Student: An arginine sits among the strands of this site on Ecm33, a protein from Aspergillus fumigatus. How does our minibinder meet it?

The target sequence: ANCGKTDETITISSQSDADGYSSCSTIKGTIEIDEHLSGAITFNNVKQIDGTLSCTGGANISSIAAPMLNSIADTFKLDGLTTLTTLSFPSLTSVGSIQWTALPQLQSLDFTKGVNEAGDVTITNTGLANLNGISLNTVGKFDITENTQLKSININNLKNATGLINFAGNLNSLEVELPNLSSGTNMTFRNVSAVSVPSLHNLTGQLGFWGDTFKSFSAPNLTETGDLVFNSNSKLTNISMPALETVNGGFLITRNDELSSIDLPSLKVVTGAVDFSGKFDEVSMPKLENVKGQFNLQSTGNFSCDTFDKAHNDKVIRGTYKCKAAEPNPTTKDGSSGTTTSSGSSASASKSN

The starting binder: GKRLKKGVTSKEVEEYVEKYLEEKGVKRGQLFEDLVDAYIFEIFQFHDGDDAEDYKKRLLVQLETIPGWKKYEKELLELWDKVVEKFAEEDDDD

The two are predicted to dock like this:
Amino acid sequence: ANCGKTDETITISSQSDADGYSSCSTIKGTIEIDEHLSGAITFNNVKQIDGTLSCTGGANISSIAAPMLNSIADTFKLDGLTTLTTLSFPSLTSVGSIQWTALPQLQSLDFTKGVNEAGDVTITNTGLANLNGISLNTVGKFDITENTQLKSININNLKNATGLINFAGNLNSLEVELPNLSSGTNMTFRNVSAVSVPSLHNLTGQLGFWGDTFKSFSAPNLTETGDLVFNSNSKLTNISMPALETVNGGFLITRNDELSSIDLPSLKVVTGAVDFSGKFDEVSMPKLENVKGQFNLQSTGNFSCDTFDKAHNDKVIRGTYKCKAAEPNPTTKDGSSGTTTSSGSSASASKSN
Amino acid sequence: GKRLKKGVTSKEVEEYVEKYLEEKGVKRGQLFEDLVDAYIFEIFQFHDGDDAEDYKKRLLVQLETIPGWKKYEKELLELWDKVVEKFAEEDDDD
């Protein structure tokens, strides 16, 4: 068939090849843009790809455009288009999944209508400064890594994620705003300078913050999560989760040297371990009813362990128990240091010498 | 279920994981450090009677958040099995 068929691969090696499909409103199968194509390629008049649009390689392709294309049923896959500067899909609103890898010269998207429907989104090692043009209501996986110029992400319409939300290895000044996100599974943030999740109500998996540089974190509506981790956030001075009642996993606040207080006014249940270690001067969990795992609370700060000693004696804290205030060398539950050093660069130092 | 053997320290687990990663060609750097931290985090979450396969799934979720992990996916999953074998024991009294 001139417009393809399911399971067929259509190889596009030239603009002439692409022009051969200009009478097709819908193309079925996989469109593979040949890696040896150079310059620009335009898919005129095609409105739907009932299948996949793919290019692996294509180091000399500078531009890919499809002015009338409104949907890609399966995957929009681009991998290794190292000179690609222009991705122009002004009518595109729906994509089965996005898989973009190694697009270092792509700085922005010409996605005028914007993609509001996609399953999984993976964007790795691009030159994108933002994700304008991707405006999803829901998503499966949303995995944004190694985009070294990516300074802002704002997905205003996103309400729910059914897979991993992950940000890591992007520009160290990256700010992430998810103002209407209410629920999800696992959410992890590495090397992020601001996170806004004012509507987040519950997660079924981990909420994790590793090596971030924001000064404060607030999730005013969050009531329940799986693991909850704040580790090695060097500038973090304040954590606010006033409605948090349940951590269905481990709750770790470790190596956050600027965090001076831990105030969890509504926390009732932690099903795993509690591991708070650092320099904080105050810890308050007045509604704590049940900690099933190990409880470790150690700090250089001068607070009273009396409330927690009583909680342990009353079987609120049910696992092994340690509380050490005014401790010059606080440790985590597993014996590691609960604080960082002023040299802060130990991750770059070799230990194998 | 399983439990950690008595007296296991984070230093012992760290050294074991680091040696394995080096043997598999993972160079020291951010990836290496994040991988080591993931194993330390998960193995010390073990409680008496916990299911090692449940923790392997938890480890996989954490590994998927670390850029560069996928190149070593097979080795990293095998490493978990080795870490459990070396540092955990069967808990018959659960």
């Amino acid at each position: 068939a001139n417009c393809g068929k399911t399971d067929e691969t259509i190889t596009i090696s030239s603009q002439s090849d692409a022009d051969g499909y200009s009478s097709c409103s819908t193309i079925k199968g996989t469109i593979e843009i040949d890696e040896h194509l150079s310059g620009a390629i335009t898919f005129n008049n095609v409105k739907q790809i009932d299948g996949t649009l793919s290019c692996t390689g294509g180091a000399n392709i500078s531009s890919i455009a499809a002015p009338m294309l409104n949907s890609i049923a399966d995957t929009f896959k681009l991998d290794g288009l190292t000179t690609l500067t222009t991705l122009s899909f002004p009518s595109l609103t729906s994509v089965g999944s996005i898989q973009w890898t190694a697009l270092p010269q792509l700085q922005s998207l010409d996605f005028t209508k914007g993609v509001n429907e996609a399953g999984d989104v993976t964007i790795t090692n691009t030159g994108l400064a933002n994700l304008n043009g991707i405006s999803l209501n829901t998503v499966g996986k949303f995995d944004i890594t190694e985009n070294t110029q990516l300074k802002s992400i704002n997905i205003n319409n996103l309400k729910n994620a059914t897979g991993l939300i992950n940000f890591a290895g992007n520009l160290n000044s990256l700010e992430v705003e998810l103002p209407n996100l209410s629920s999800g599974t696992n959410m992890t943030f590495r090397n992020v300078s601001a996170v806004s999740v004012p509507s987040l109500h519950n997660l079924t998996g981990q909420l994790g913050f590793w090596g971030d540089t924001f000064k404060s974190f607030s999730a005013p509506n969050l009531t329940e999560t799986g693991d909850l981790v704040f580790n090695s956030n060097s500038k973090l001075t304040n954590i606010s989760m006033p409605a948090l009642e349940t951590v269905n996993g481990g709750f770790l606040i470790t190596r956050n040297d600027e965090l001076s207080s831990i105030d969890l006014p509504s926390l009732k249940v932690v099903t795993g371990a509690v591991d708070f270690s650092g320099k904080f001067d105050e810890v308050s969990m007045p509604k704590l009813e049940n900690v099933k795992g190990q409880f470790n609370l150690q700090s250089t700060g001068n607070f009273s362990c009396d409330t927690f000693d009583k909680a342990h004696n009353d079987k609120v804290i049910r696992g092994t128990y340690k509380c050490k205030a005014a401790e010059p060398n606080p440790t985590t539950k597993d014996g590691s240091s609960g604080t960082t050093t002023s040299s802060g660069s130990s991750a770059s130092a070799s230990k194998s010498n | 279920g399983k439990r950690l053997k008595k007296g296991v320290t984070s230093k012992e687990v760290e050294e074991y994981v680091e040696k394995y990663l080096e043997e598999k060609g993972v160079k020291r750097g951010q990836l290496f450090e994040d991988l080591v931290d993931a194993y330390i985090f998960e193995i010390f979450q073990f409680h008496d009677g916990d299911d090692a396969e449940d923790y392997k799934k938890r480890l996989l979720v954490q590994l998927e958040t670390i850029p560069g992990w996928k190149k070593y996916e097979k080795e990293l999953l095998e490493l978990w099995d080795k870490v459990v074998e070396k540092f955990a024991e069967e808990d018959d009294d659960d």

Tutor: That is the target's Arg190, and it forms a salt bridge with binder Asp34. Most of the other contacts come from the binder's second and third helices. The structures and binding changes we discuss are all computed predictions, with no laboratory measurement behind them. Each step is made on, and compared with, the best design so far, the incumbent.

Student: What does E64K do?

Tutor: Glu64, in binder helix 3, grazes the target's Asp143, Leu164 and Asn166. The charge reversal is predicted to be tolerated, without gain, so the incumbent stays. The binder shifts, and Lys64 only brushes Asp143 and Asn166, probably too loosely for its charge to matter.

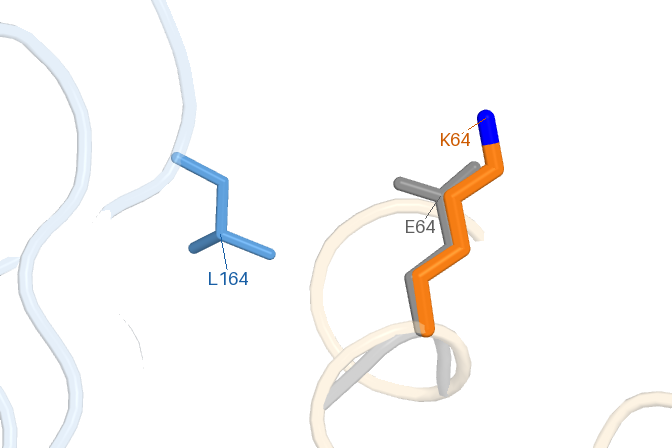
Binder substitution E64K beside target Leu164, with the old side chain in gray, the new one in orange and the target in blue. Dashes in these pictures mark polar contacts in a single prediction; the discussion ignores those that don't recur across predictions.

Student: And E33M?

Tutor: Glu33, in binder helix 2, has no lasting contact with the target. The modelled interaction is about the same, and the substitution is not kept. Methionine finds no steady partner either, which likely explains the indifference.

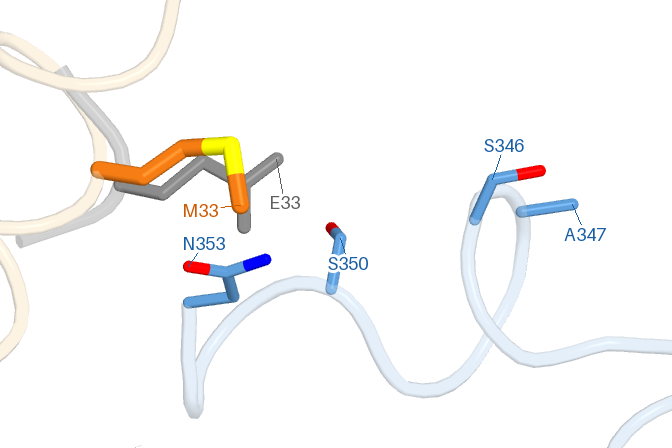
Binder substitution E33M, with target Ser346, Ala347, Ser350 and Asn353.

Student: What about E22W together with I66Y?

Tutor: Binder Glu22, in helix 1, makes no steady contact, while Ile66, in the loop after helix 3, lightly touches target Arg190. The pair is predicted to be severely damaging and is dropped. The binder can no longer be placed with confidence, so there are no new contacts to read, and this step cannot separate the two substitutions.

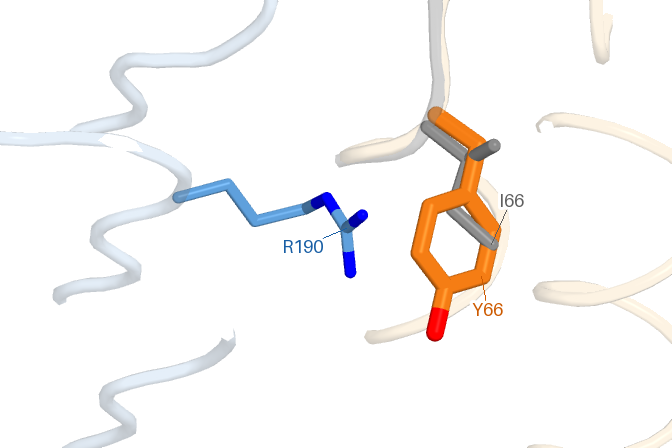
Binder substitution I66Y beside target Arg190.

Student: How does I66E fare alone?

Tutor: It replaces the same isoleucine next to target Arg190. The design is predicted to bind far more weakly, with no reliable pose. A glutamate near an arginine might suggest a salt bridge, but that takes suitable geometry. Perhaps the branched, nonpolar isoleucine holds the loop in shape.

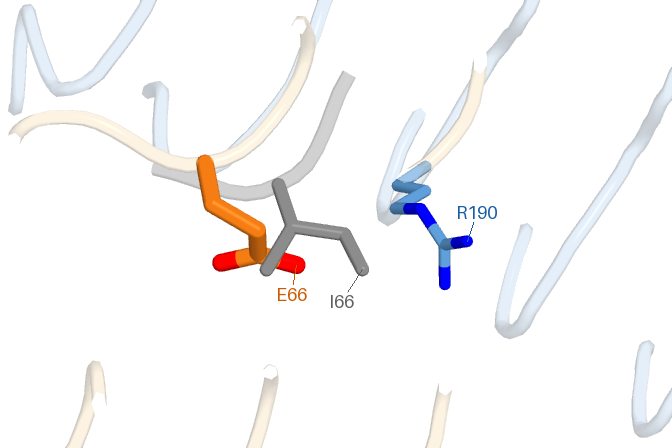
Binder substitution I66E beside target Arg190.

Student: What happens with I40N and P67Y?

Tutor: Binder Ile40, in helix 2, skims target Asp334, and the loop residue Pro67 rests against target Thr145, Glu146 and Ala168. This variant badly underperforms in silico and is set aside. Its placement is uncertain. Asparagine may disturb the helix's packing, or tyrosine may cost the loop the rigidity of proline, but neither can be singled out.

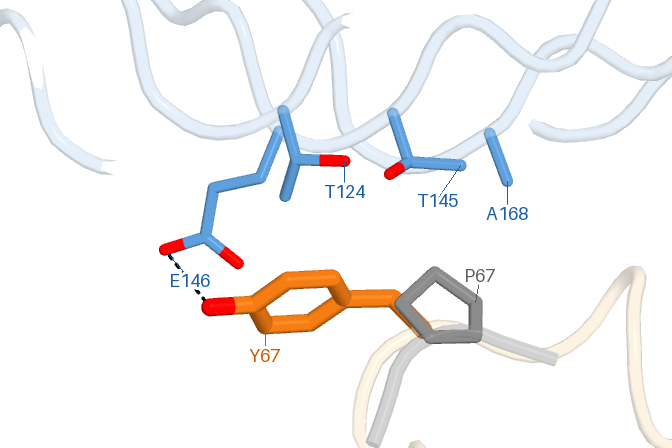
Binder substitution P67Y, with target Thr124, Thr145, Glu146 and Ala168.

Student: And E33L with E64N?

Tutor: Binder Glu33 has no steady partner, and Glu64 grazes target Asp143, Leu164 and Asn166. The combination is expected to hurt, so the incumbent stands. No dependable pose emerges, and those slight original contacts do not explain the loss. Both positions tolerate another substitution, so one possibility is asparagine's poor fit to a helix.

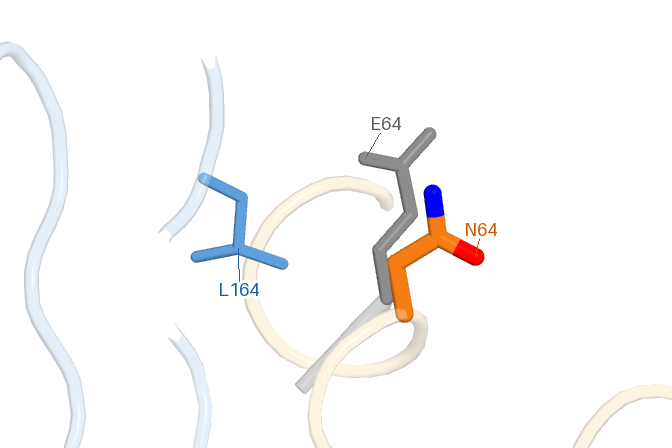
Binder substitution E64N beside target Leu164.

Student: What does I66R do?

Tutor: Again the binder gives up the isoleucine that brushes target Arg190. The modelled interaction gets much weaker, with no trustworthy pose. Repulsion between arginines is a tempting explanation, but glutamate fares badly too, as does the pair containing tyrosine. More likely, this position needs isoleucine's size and nonpolar shape.

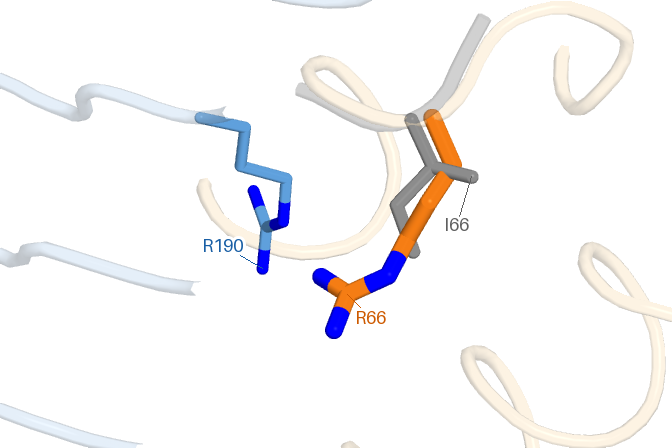
Binder substitution I66R beside target Arg190.

Student: How about R58Y?

Tutor: Arg58, in binder helix 3, forms a salt bridge with target Asp227. Tyrosine here is expected to hurt greatly, so arginine stays. The binder has no convincing placement, plausibly because a neutral ring cannot replace the charge pairing.

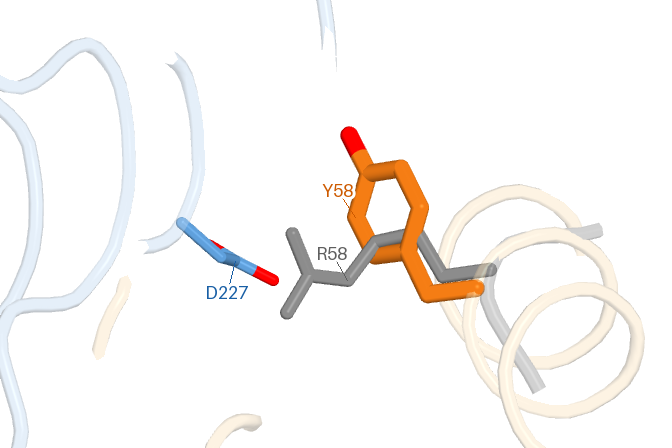
Binder substitution R58Y beside target Asp227.

Student: And T65E?

Tutor: Thr65, at the end of binder helix 3, nestles against target Leu164, Asn166 and Thr188, and its backbone hydrogen-bonds to Asn166. The variant is predicted to bind much more weakly and is discarded. Its contacts cannot be read reliably, but a longer, charged side chain probably fits poorly in so close a space.

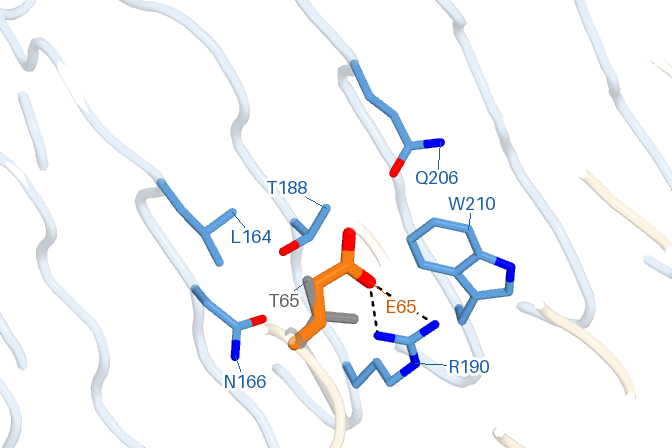
Binder substitution T65E, with target Leu164, Asn166, Thr188, Arg190, Gln206 and Trp210.

Student: What comes of H47V with T65S?

Tutor: Binder His47, in the loop after helix 2, lightly touches target Ala273, Gly293 and Gln294, while Thr65 lies against Leu164, Asn166 and Thr188. This pair outperforms the incumbent in silico, and both substitutions carry forward. The pose shifts, leaving Val47 grazing target Lys292 and Gly293. Ser65 keeps the backbone bond to Asn166 and the contact with Thr188, and gains a hydrogen bond to target Arg190. Losing a methyl group may let the hydroxyl reach the arginine, though the credit belongs to the pair.

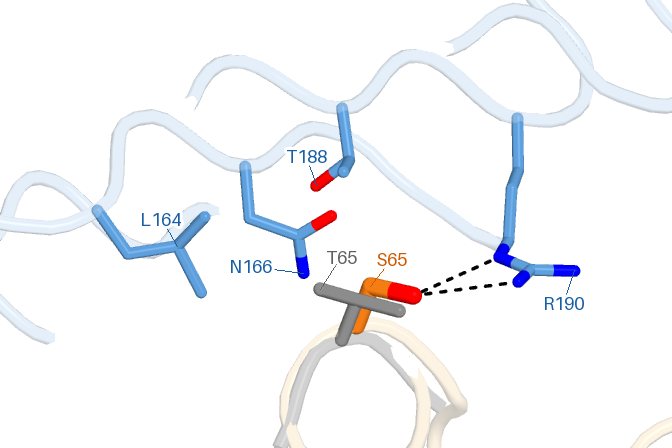
Binder substitution T65S, with target Leu164, Asn166, Thr188 and Arg190.

Student: What about E14K with V47H?

Tutor: In the new incumbent, Glu14 of helix 1 just reaches target Ser348, and Val47 grazes Lys292 and Gly293. The modelled interaction gets weaker, so neither is kept. Lys14 has no steady contact, and His47 brushes target Gly293, Gln294 and Lys333. The binder shifts, and its Ser10 loses a hydrogen bond to target Ser336, which may account for the decline. Valine could be useful at 47, but the accompanying charge reversal leaves that open.

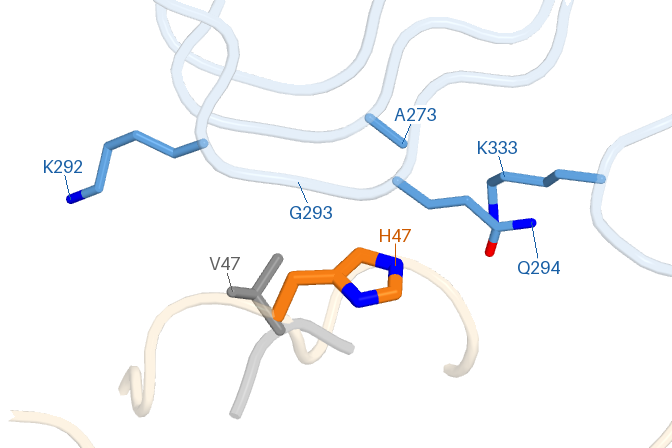
Binder substitution V47H, with target Ala273, Lys292, Gly293, Gln294 and Lys333.

Student: And L79Y?

Tutor: Leu79, in binder helix 4, makes no sustained contact with the target. Predicted binding hardly changes, and leucine stays. Tyrosine makes none either, presumably because the position lies away from the interface.

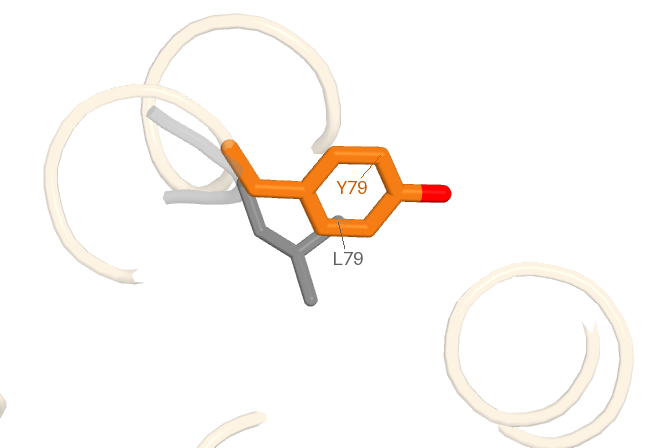
Binder substitution L79Y, with no target residue close enough to draw.

Student: What does E42F do?

Tutor: Glu42, in binder helix 2, lies close to target Asp227, another negative charge. The variant is predicted to bind far more tightly and becomes the incumbent. Phe42 now lies against Asp227, as does its neighbor Phe41. Binder Gln45 gains a hydrogen bond to the backbone of target Ala273, and binder Gln62 gains one to target Gln206. Removing the repulsion probably lets the surfaces settle together. How much the ring itself adds is unclear, since no other replacement is tried here.

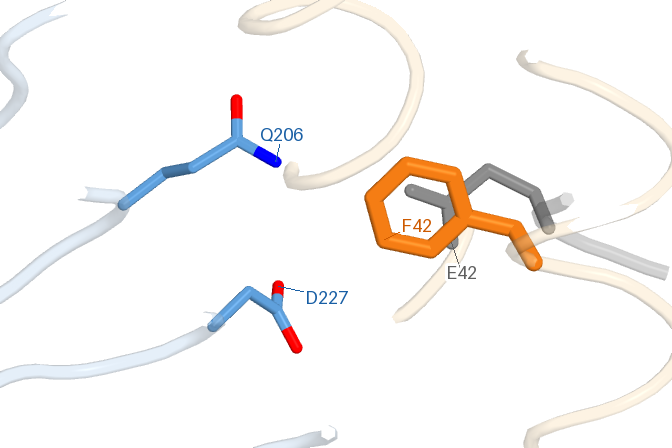
Binder substitution E42F, with target Gln206 and Asp227.

Student: How about D93E?

Tutor: Asp93, in the binder's tail, has no steady target partner. The substitution is predicted to be tolerated but brings no advantage, so it is not adopted. Glutamate keeps the charge and is equally unengaged, which likely explains the result.

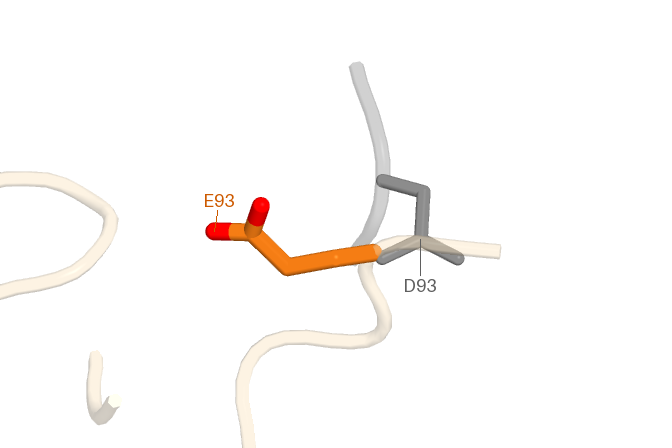
Binder substitution D93E, with no target residue near enough to show.

Student: And Q45N?

Tutor: Gln45, in binder helix 2, hydrogen-bonds to the backbone of target Ala273. The variant performs about as well in silico, and the incumbent remains. Asn45 makes the same bond, suggesting that either amide can reach.

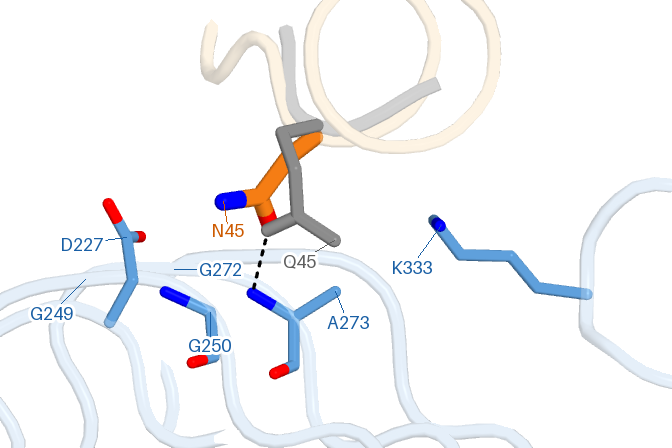
Binder substitution Q45N, with target Asp227, Gly249, Gly250, Gly272, Ala273 and Lys333.

Student: Which design comes out best?

Tutor: The one carrying E42F, H47V and T65S. It is predicted to bind far more tightly than the starting design, and its interface is modelled with confidence.

Its sequence: GKRLKKGVTSKEVEEYVEKYLEEKGVKRGQLFEDLVDAYIFFIFQFVDGDDAEDYKKRLLVQLESIPGWKKYEKELLELWDKVVEKFAEEDDDD

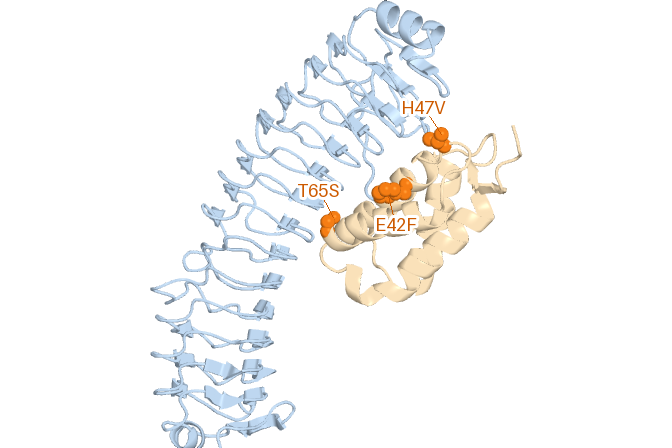
The final complex, with the target in pale blue, the binder in pale orange and the side chains changed by E42F, H47V and T65S as orange spheres.

Student: So what does this target want from a binder?

Tutor: Around target Asp227, the predictions favor a positive partner, binder Arg58, and an uncharged neighbor, Phe42, with the aromatic Phe41 also covering target Val229 and Leu252. Around target Arg190, they favor the binder's acidic Asp34, the nonpolar Ile66 and a small hydroxyl side chain at 65, where serine does best in company with Val47.

Other modelled contacts extend the interface. Binder Ser10 and Phe44 hold the target loop from Lys333 to Ser336, and an amide at binder position 45 bonds to target Ala273. Binder Val61 meets target Asn186, Gln62 meets target Gln206 and Trp210, and Pro67 meets target Glu146 and Ala168.

The predictions argue against an acid at binder position 42 or 65, either charge at 66, and trading Arg58 for tyrosine. Tyrosines at 66 and 67 are suspect too, though each appears only alongside another substitution.